Edits to a minibinder against a Mycolicibacterium ANTAR domain-containing protein

The binder covered a largely helical surface of an ANTAR domain-containing protein from Mycolicibacterium. That surface ran from an aromatic stretch near the N-terminus, across small hydrophobic side chains, to a cluster of charges. All structures and outcomes here came from computer prediction, with nothing measured in an assay.

Target sequence: MFSWFVYFWVMLQARDDIRGEDRAADRDFQDQLSEAVQAVSNHRAVIEQAKGMLMLLHDLDADAAFELLRWRSQDRNVKLRVLAEQVVAEFRRLSAAAPLPREVYDRCFMNAHERSGDASA

Starting binder, a three-helix design and the initial lead: DSEFGELEEMWYFIEFLEILAEKTNNPAIRKLAKEIISEMKKAMEGFDQGDEDFREQMEKIEELIEKLVKLIKEERKKKKQ

The predicted pose of the binder on its target:
Amino acid sequence: MFSWFVYFWVMLQARDDIRGEDRAADRDFQDQLSEAVQAVSNHRAVIEQAKGMLMLLHDLDADAAFELLRWRSQDRNVKLRVLAEQVVAEFRRLSAAAPLPREVYDRCFMNAHERSGDASA
Amino acid sequence: DSEFGELEEMWYFIEFLEILAEKTNNPAIRKLAKEIISEMKKAMEGFDQGDEDFREQMEKIEELIEKLVKLIKEERKKKKQ
């Protein structure tokens, strides 16, 4: 899969005959960019959590779950990260308050190695 | 599939560019970052609607990103002096 982050980062790191003394200023600037990349990476983590919950609850694949979150984010004018955080927090609260019968899922999880003949992406 | 995965990756890069545009003190970098955001959003909307121009849009976005990289490298040089 093409990654715009990888493309951008590779091009930014391409050598322009940078010397050793340039590394201090380079390190400060790279720290600023790395903070932005890390922030996006952290936001991606919570979005993936919300996707997983929606995939299970609504019988969606990962792409459909992401599009549902994106649509809701746009519809409510709420940042995707914030929506995802709210979804994860609320679904955990609802699950604690009204537990679902989980014996089938628990059994599948505990025995996953015995069913490893199926391909997993 | 891989096509929807590309849209998701574009969305995350848009978020990165939004943070960059917010934090930078360089007006040229801010303006170009916003231009790239706009072009990526157009490409995502066109893809959802089956727009056949997706490849041309990707090439344009790549060119803008190359320009952004040059501006960032130039800004880095100025701060060394």

Glu9Ala/Tyr12Phe/Leu68Ala was predicted to bind worse and was set aside. Binder Glu9 had formed a salt bridge with target Arg44, while Tyr12 lay against target Val40, Arg44 and Ile47. The edits removed a carboxylate and a hydroxyl beside that arginine and trimmed the peripheral Leu68. The design could not be placed reliably, so its new contacts were unknown.

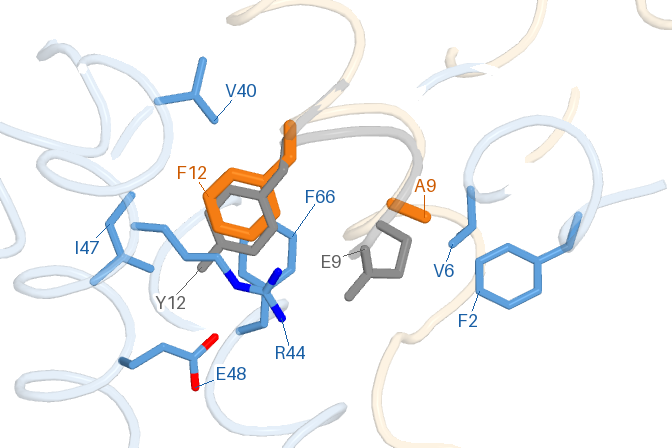
Tyr12Phe and Glu9Ala near target Val40, Arg44 and Ile47, with old side chains gray, new ones orange and target residues blue. The close-ups each come from a single predicted structure, whose polar contacts are dashed; some don't hold up in repeat predictions, and the text doesn't count them.

Glu6Ile/Glu9Arg/Glu62Phe was computed to be strongly unfavorable, leaving the lead unchanged. Binder Glu6 had only grazed target Met1, and Glu62 had rested on target Trp4 and Tyr7. No dependable pose emerged, but an arginine replacing Arg44's acidic partner would plausibly turn attraction into repulsion.

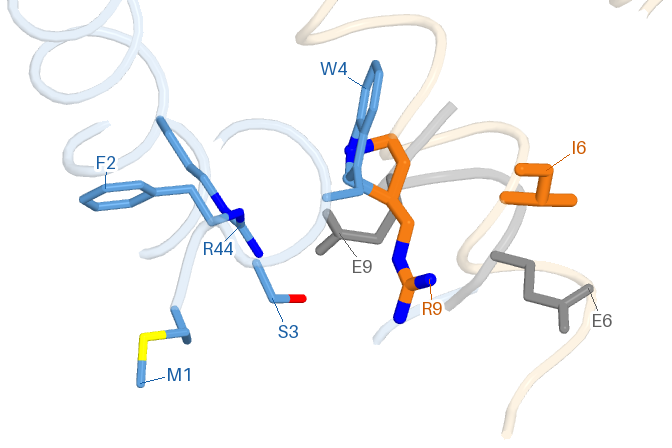
Glu9Arg and Glu6Ile near target Met1, Trp4 and Arg44.

Phe13Ile/Ile61Arg/Glu66Met was dropped after it was predicted to bind worse. Binder Phe13 had nestled among target Trp4, Phe5 and Phe8, Ile61 had touched Trp4, and Glu66 had hydrogen-bonded to target Tyr7. The new pose was uncertain, though losing a ring and adding a charge may both have suited this aromatic patch poorly.

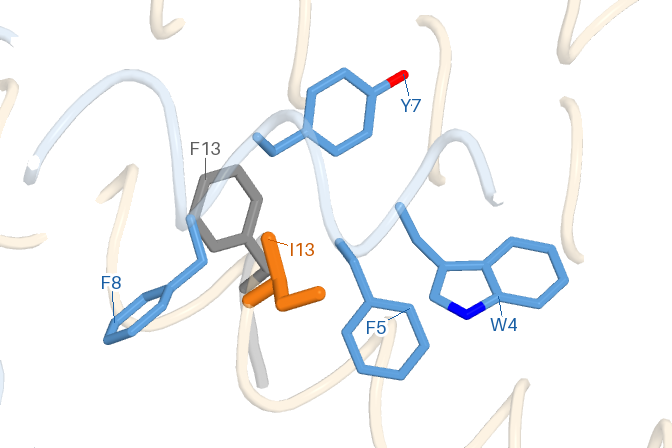
Phe13Ile beside target Trp4, Phe5 and Phe8.

Trp11Thr/Glu62Lys/Lys80Arg was predicted to bind better and became the current lead. Binder Thr11 kept the tryptophan's contact with target Phe66 but lost Leu80, so a large ring seemed dispensable there. Lys62 added target Phe2 to its neighbors Trp4 and Tyr7, where a lysine's long chain could lie along the rings. Arg80 leaned on target Glu21 and Asp22 without the earlier salt bridge to Asp22. No single edit could be credited.

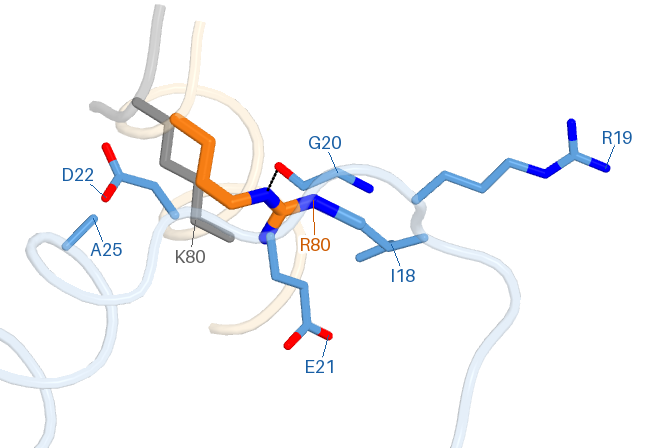
Lys80Arg near target Glu21, Asp22 and Ala25.

Leu7Ile/Glu15Asp/Asp48Glu was computed to be favorable and took over as the current lead. Binder Ile7 remained marginal, the shorter Asp15 kept the hydrogen bond to target His43, and Glu48 preserved the salt bridge to target Arg70. Elsewhere, binder Arg80 gained a salt bridge with target Asp26. The nearly unchanged contacts at the edited sites did little to explain the gain.

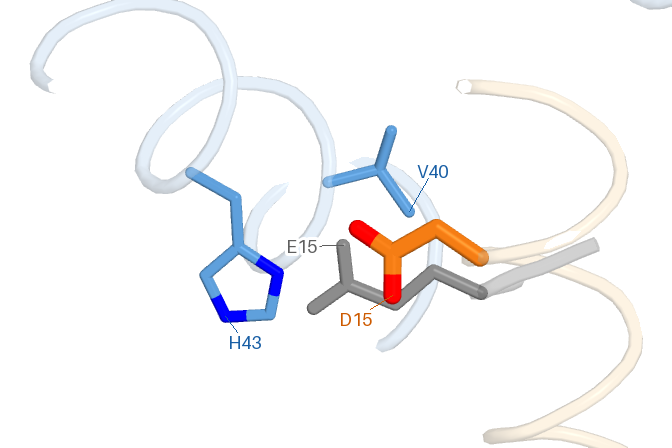
Glu15Asp beside target Val40 and His43.

Glu9Tyr/Asp15Leu/Leu20Tyr was predicted to bind far worse and was discarded. Binder Tyr9 met target Phe2 and Ser3, giving up the Arg44 salt bridge. Leu15 touched target Val40 and His43 but could not hydrogen-bond to the histidine, and Tyr20 only brushed target Phe29. Binder Tyr12 also lost target Ile47. The added nonpolar contact apparently could not replace the lost polar pairings.

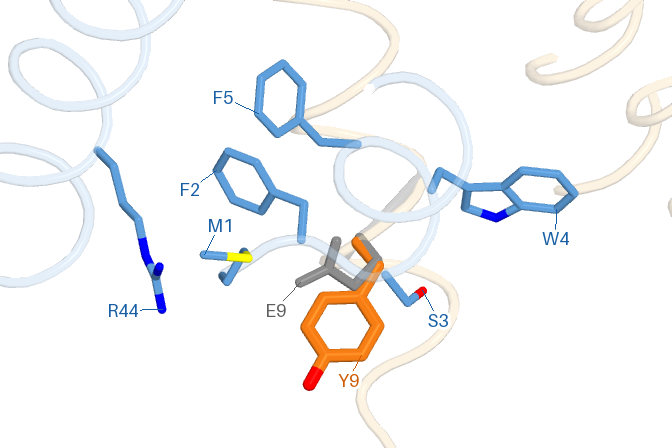
Glu9Tyr near target Phe2, Ser3 and Arg44.

Glu8Asp/Phe13Leu/Leu20Tyr was computed to be strongly unfavorable, and the current lead stayed. Binder Glu8 had reached target Lys51 and lain against Phe66, with the acidic Glu48 and Asp63 close by. A shorter acid might miss that lysine, while Leu13 removed a ring from the aromatic patch and Tyr20 enlarged a marginal residue. With no trustworthy pose, these explanations remained conjecture.

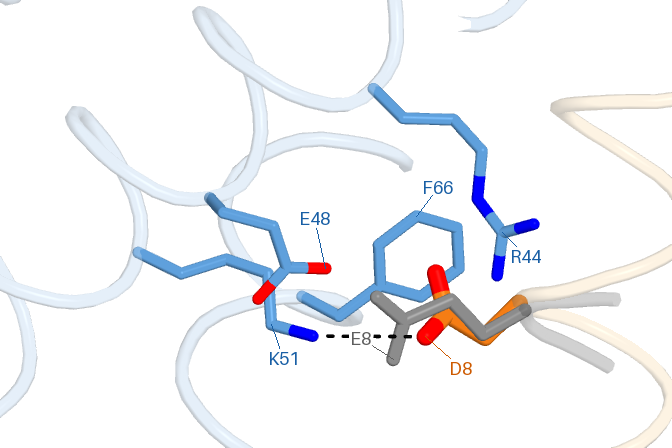
Glu8Asp among target Glu48, Lys51 and Phe66.

Ile61Val/Val69Asp was predicted to bind better, giving a new current lead. Binder Val69 had touched target Phe8, Met11 and Leu12, whereas Asp69 kept Phe8 and formed a salt bridge with target Arg15. Val61 largely withdrew from target Trp4. The pose shifted too: binder Met10 moved from Trp4 to Phe5, Phe13 left Trp4, and Glu9 gained a hydrogen bond to target Trp9. Either the new charge pair or the reseating could have helped.

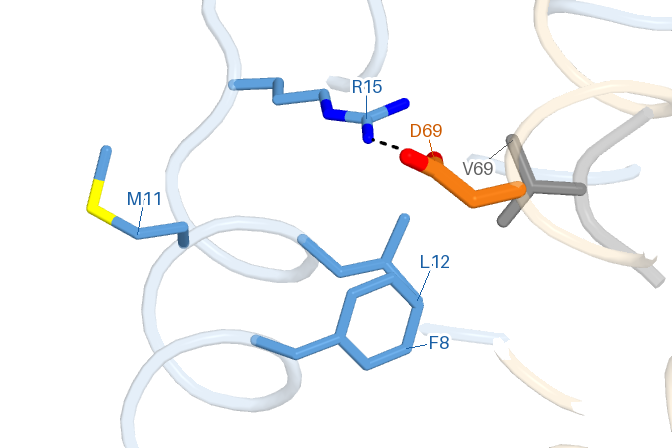
Val69Asp near target Phe8, Met11, Leu12 and Arg15.

Asn25Ser/Ala28Glu/Lys62Glu was computed to be unfavorable and was not kept. Binder Ser25 skimmed target Gln32 as the asparagine had, Glu28 found no steady partner, and Glu62 still touched target Trp4. The cost may have been indirect, since binder Glu9 lost its contacts with target Trp9 and Arg76 slipped from target Asp17 toward Arg15.

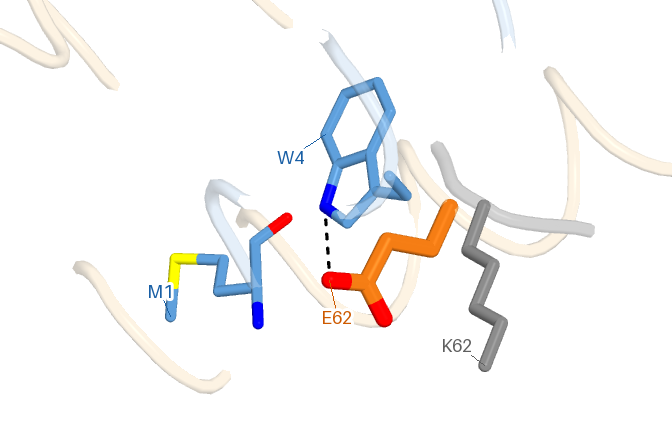
Lys62Glu near target Met1 and Trp4.

Glu9Phe/Ile19Glu/Asn25Ser was predicted to bind much worse and went no further. Its placement was unreliable, but phenylalanine could supply neither Glu9's salt bridge to target Arg44 nor its hydrogen bond to Trp9. Binder Glu19 also put a charge where isoleucine had covered target Ala36, probably a poor match for a methyl group.

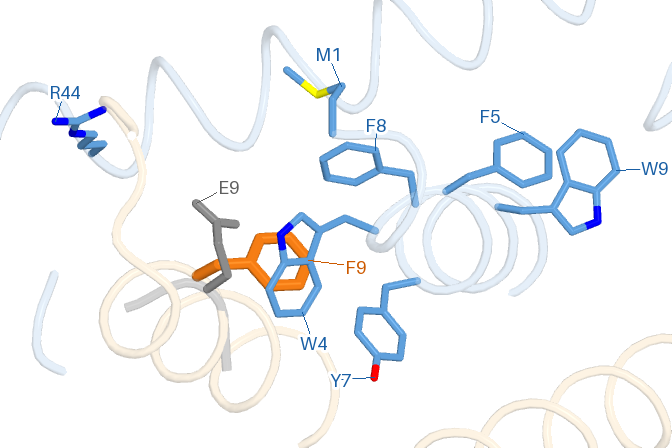
Glu9Phe near target Trp9 and Arg44.

Asp15Glu/Ile65Phe was computed to be strongly unfavorable, so the current lead held. Binder Glu15 retained the hydrogen bond to target His43. Ile65 had fitted against target Trp4, Phe5 and Phe8, but Phe65 lost Phe5, and binder Asp69 lost its bridge to target Arg15. Because earlier leads had carried Glu15, the bulky ring was the likelier cause.

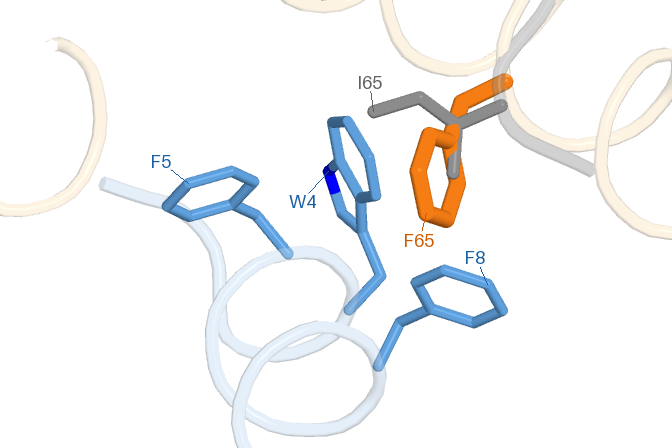
Ile65Phe among target Trp4, Phe5 and Phe8.

Val61Leu/Ile65Tyr was predicted to bind far worse and was also left behind. Binder Leu61 made no lasting target contact, and Tyr65 lost target Phe5 and Phe8, scarcely reaching Trp4. Binder Glu9 no longer nestled against target Trp9. Together with Phe65, this suggested that the space between the target's rings suited a compact, branched side chain.

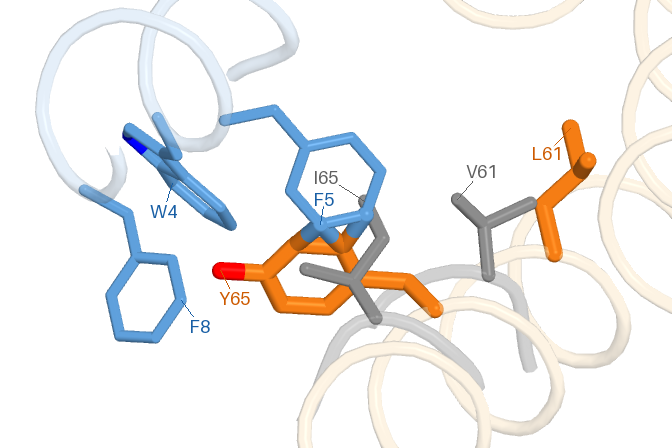
Ile65Tyr and Val61Leu near target Trp4, Phe5 and Phe8.

Leu20Gln/Asn25Arg/Lys62Ser was computed to be strongly unfavorable and was abandoned. In the current lead, binder Leu20 rested on target Leu33, Lys62 lay on Trp4, and Asn25 hardly met Gln32. Polar glutamine and short serine may have weakened two nonpolar contacts, though the pose was too doubtful to tell.

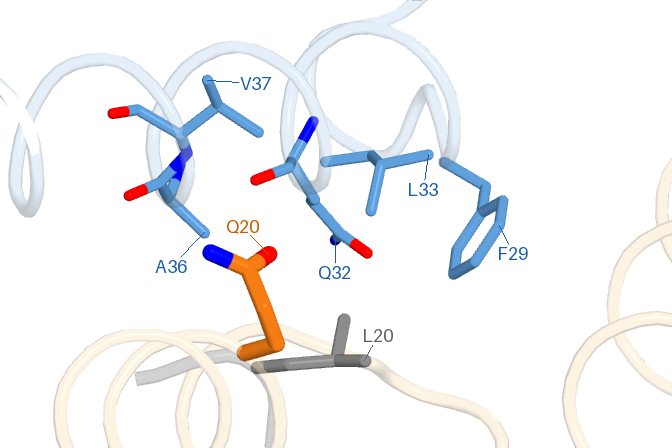
Leu20Gln near target Phe29, Leu33 and Ala36, with the variant laid onto the earlier design's pose.

Asn25Ser/Glu48Asp/Arg76Ser was predicted to bind better and became the current lead. Binder Ser25 stayed peripheral, and the restored Asp48 kept the bridge to target Arg70. Arg76 had touched target Phe29 and Leu33 and paired with Asp17, but sat close to the like-charged Arg15. Ser76 gave up those contacts, and its backbone hydrogen-bonded to that of target Asp26. Less repulsion and a closer backbone approach may have contributed, although that edit was not tested alone.

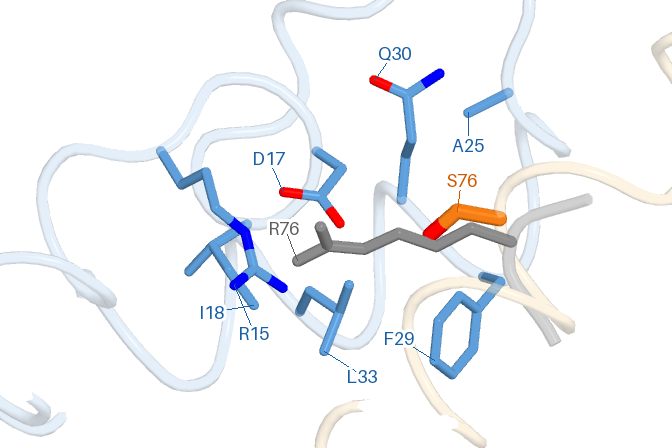
Arg76Ser near target Arg15, Asp17, Phe29 and Leu33.

Glu8Arg/Ile19Glu/Lys78Arg was predicted to bind far worse and was not carried forward. Binder Arg8 reversed the charge that had paired with target Lys51, which the nearby target acids perhaps could not offset. Glu19 again replaced the hydrophobic partner of target Ala36, while Lys78 had only grazed target Asp26. No reliable pose was available to separate these effects.

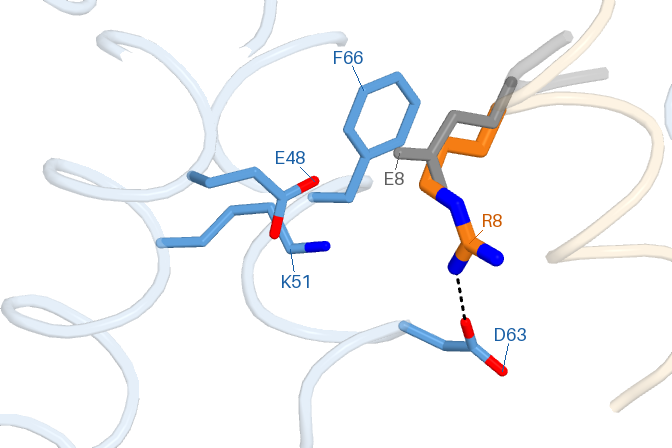
Glu8Arg near target Glu48, Lys51, Asp63 and Phe66.

Ser2Pro/Met10Tyr/Tyr12Arg was computed to be strongly unfavorable, and the current lead remained. Binder Ser2 had no stable partner, Met10 had touched target Phe5, and Tyr12 had spanned target Trp9, Val40, Arg44 and Ile47. Although the new placement was uncertain, Arg12 could have repelled Arg44, and Tyr10 could have crowded Phe5.

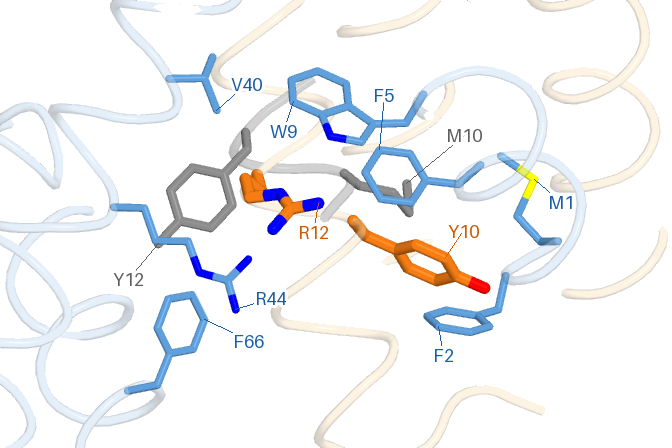
Tyr12Arg and Met10Tyr near target Phe5, Trp9, Val40 and Arg44.

The best design overall was the lead produced by Asn25Ser/Glu48Asp/Arg76Ser. It differed from the start by Leu7Ile/Trp11Thr/Glu15Asp/Asn25Ser/Ile61Val/Glu62Lys/Val69Asp/Arg76Ser/Lys80Arg and was predicted to bind far better, with a confidently modelled interface.

Final binder sequence: DSEFGEIEEMTYFIDFLEILAEKTSNPAIRKLAKEIISEMKKAMEGFDQGDEDFREQMEKVKELIEKLDKLIKEESKKKRQ

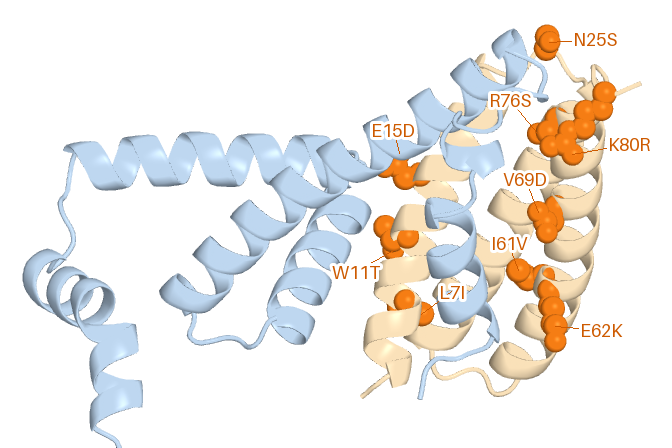
The whole final complex, with the target pale blue, the binder pale orange and side chains that differ from the start as orange spheres.

Although the grouped edits left individual roles inferred, the predictions favored a hydrophobic center. Binder Tyr12, Phe13 and Phe16 supplied rings against the target's Phe5, Phe8, Trp9 and Val40 surface. Aliphatic Ile65 fitted against target Trp4, Phe5 and Phe8, while Ile19 and Leu20 covered target Ala36 and Leu33.

Around that center, the predictions favored acids: glutamates at binder positions 8 and 9 for target Lys51 and Arg44, and acidic side chains at 15, 48 and 69 for target His43, Arg70 and Arg15. Lysine at binder position 62 and small residues at 11 and 76 accompanied computed gains. The changes to avoid, on these predictions, were removing or reversing the charges at 8 and 9, replacing Tyr12 or Phe13, making 19 or 20 polar, and putting an aromatic ring at 65.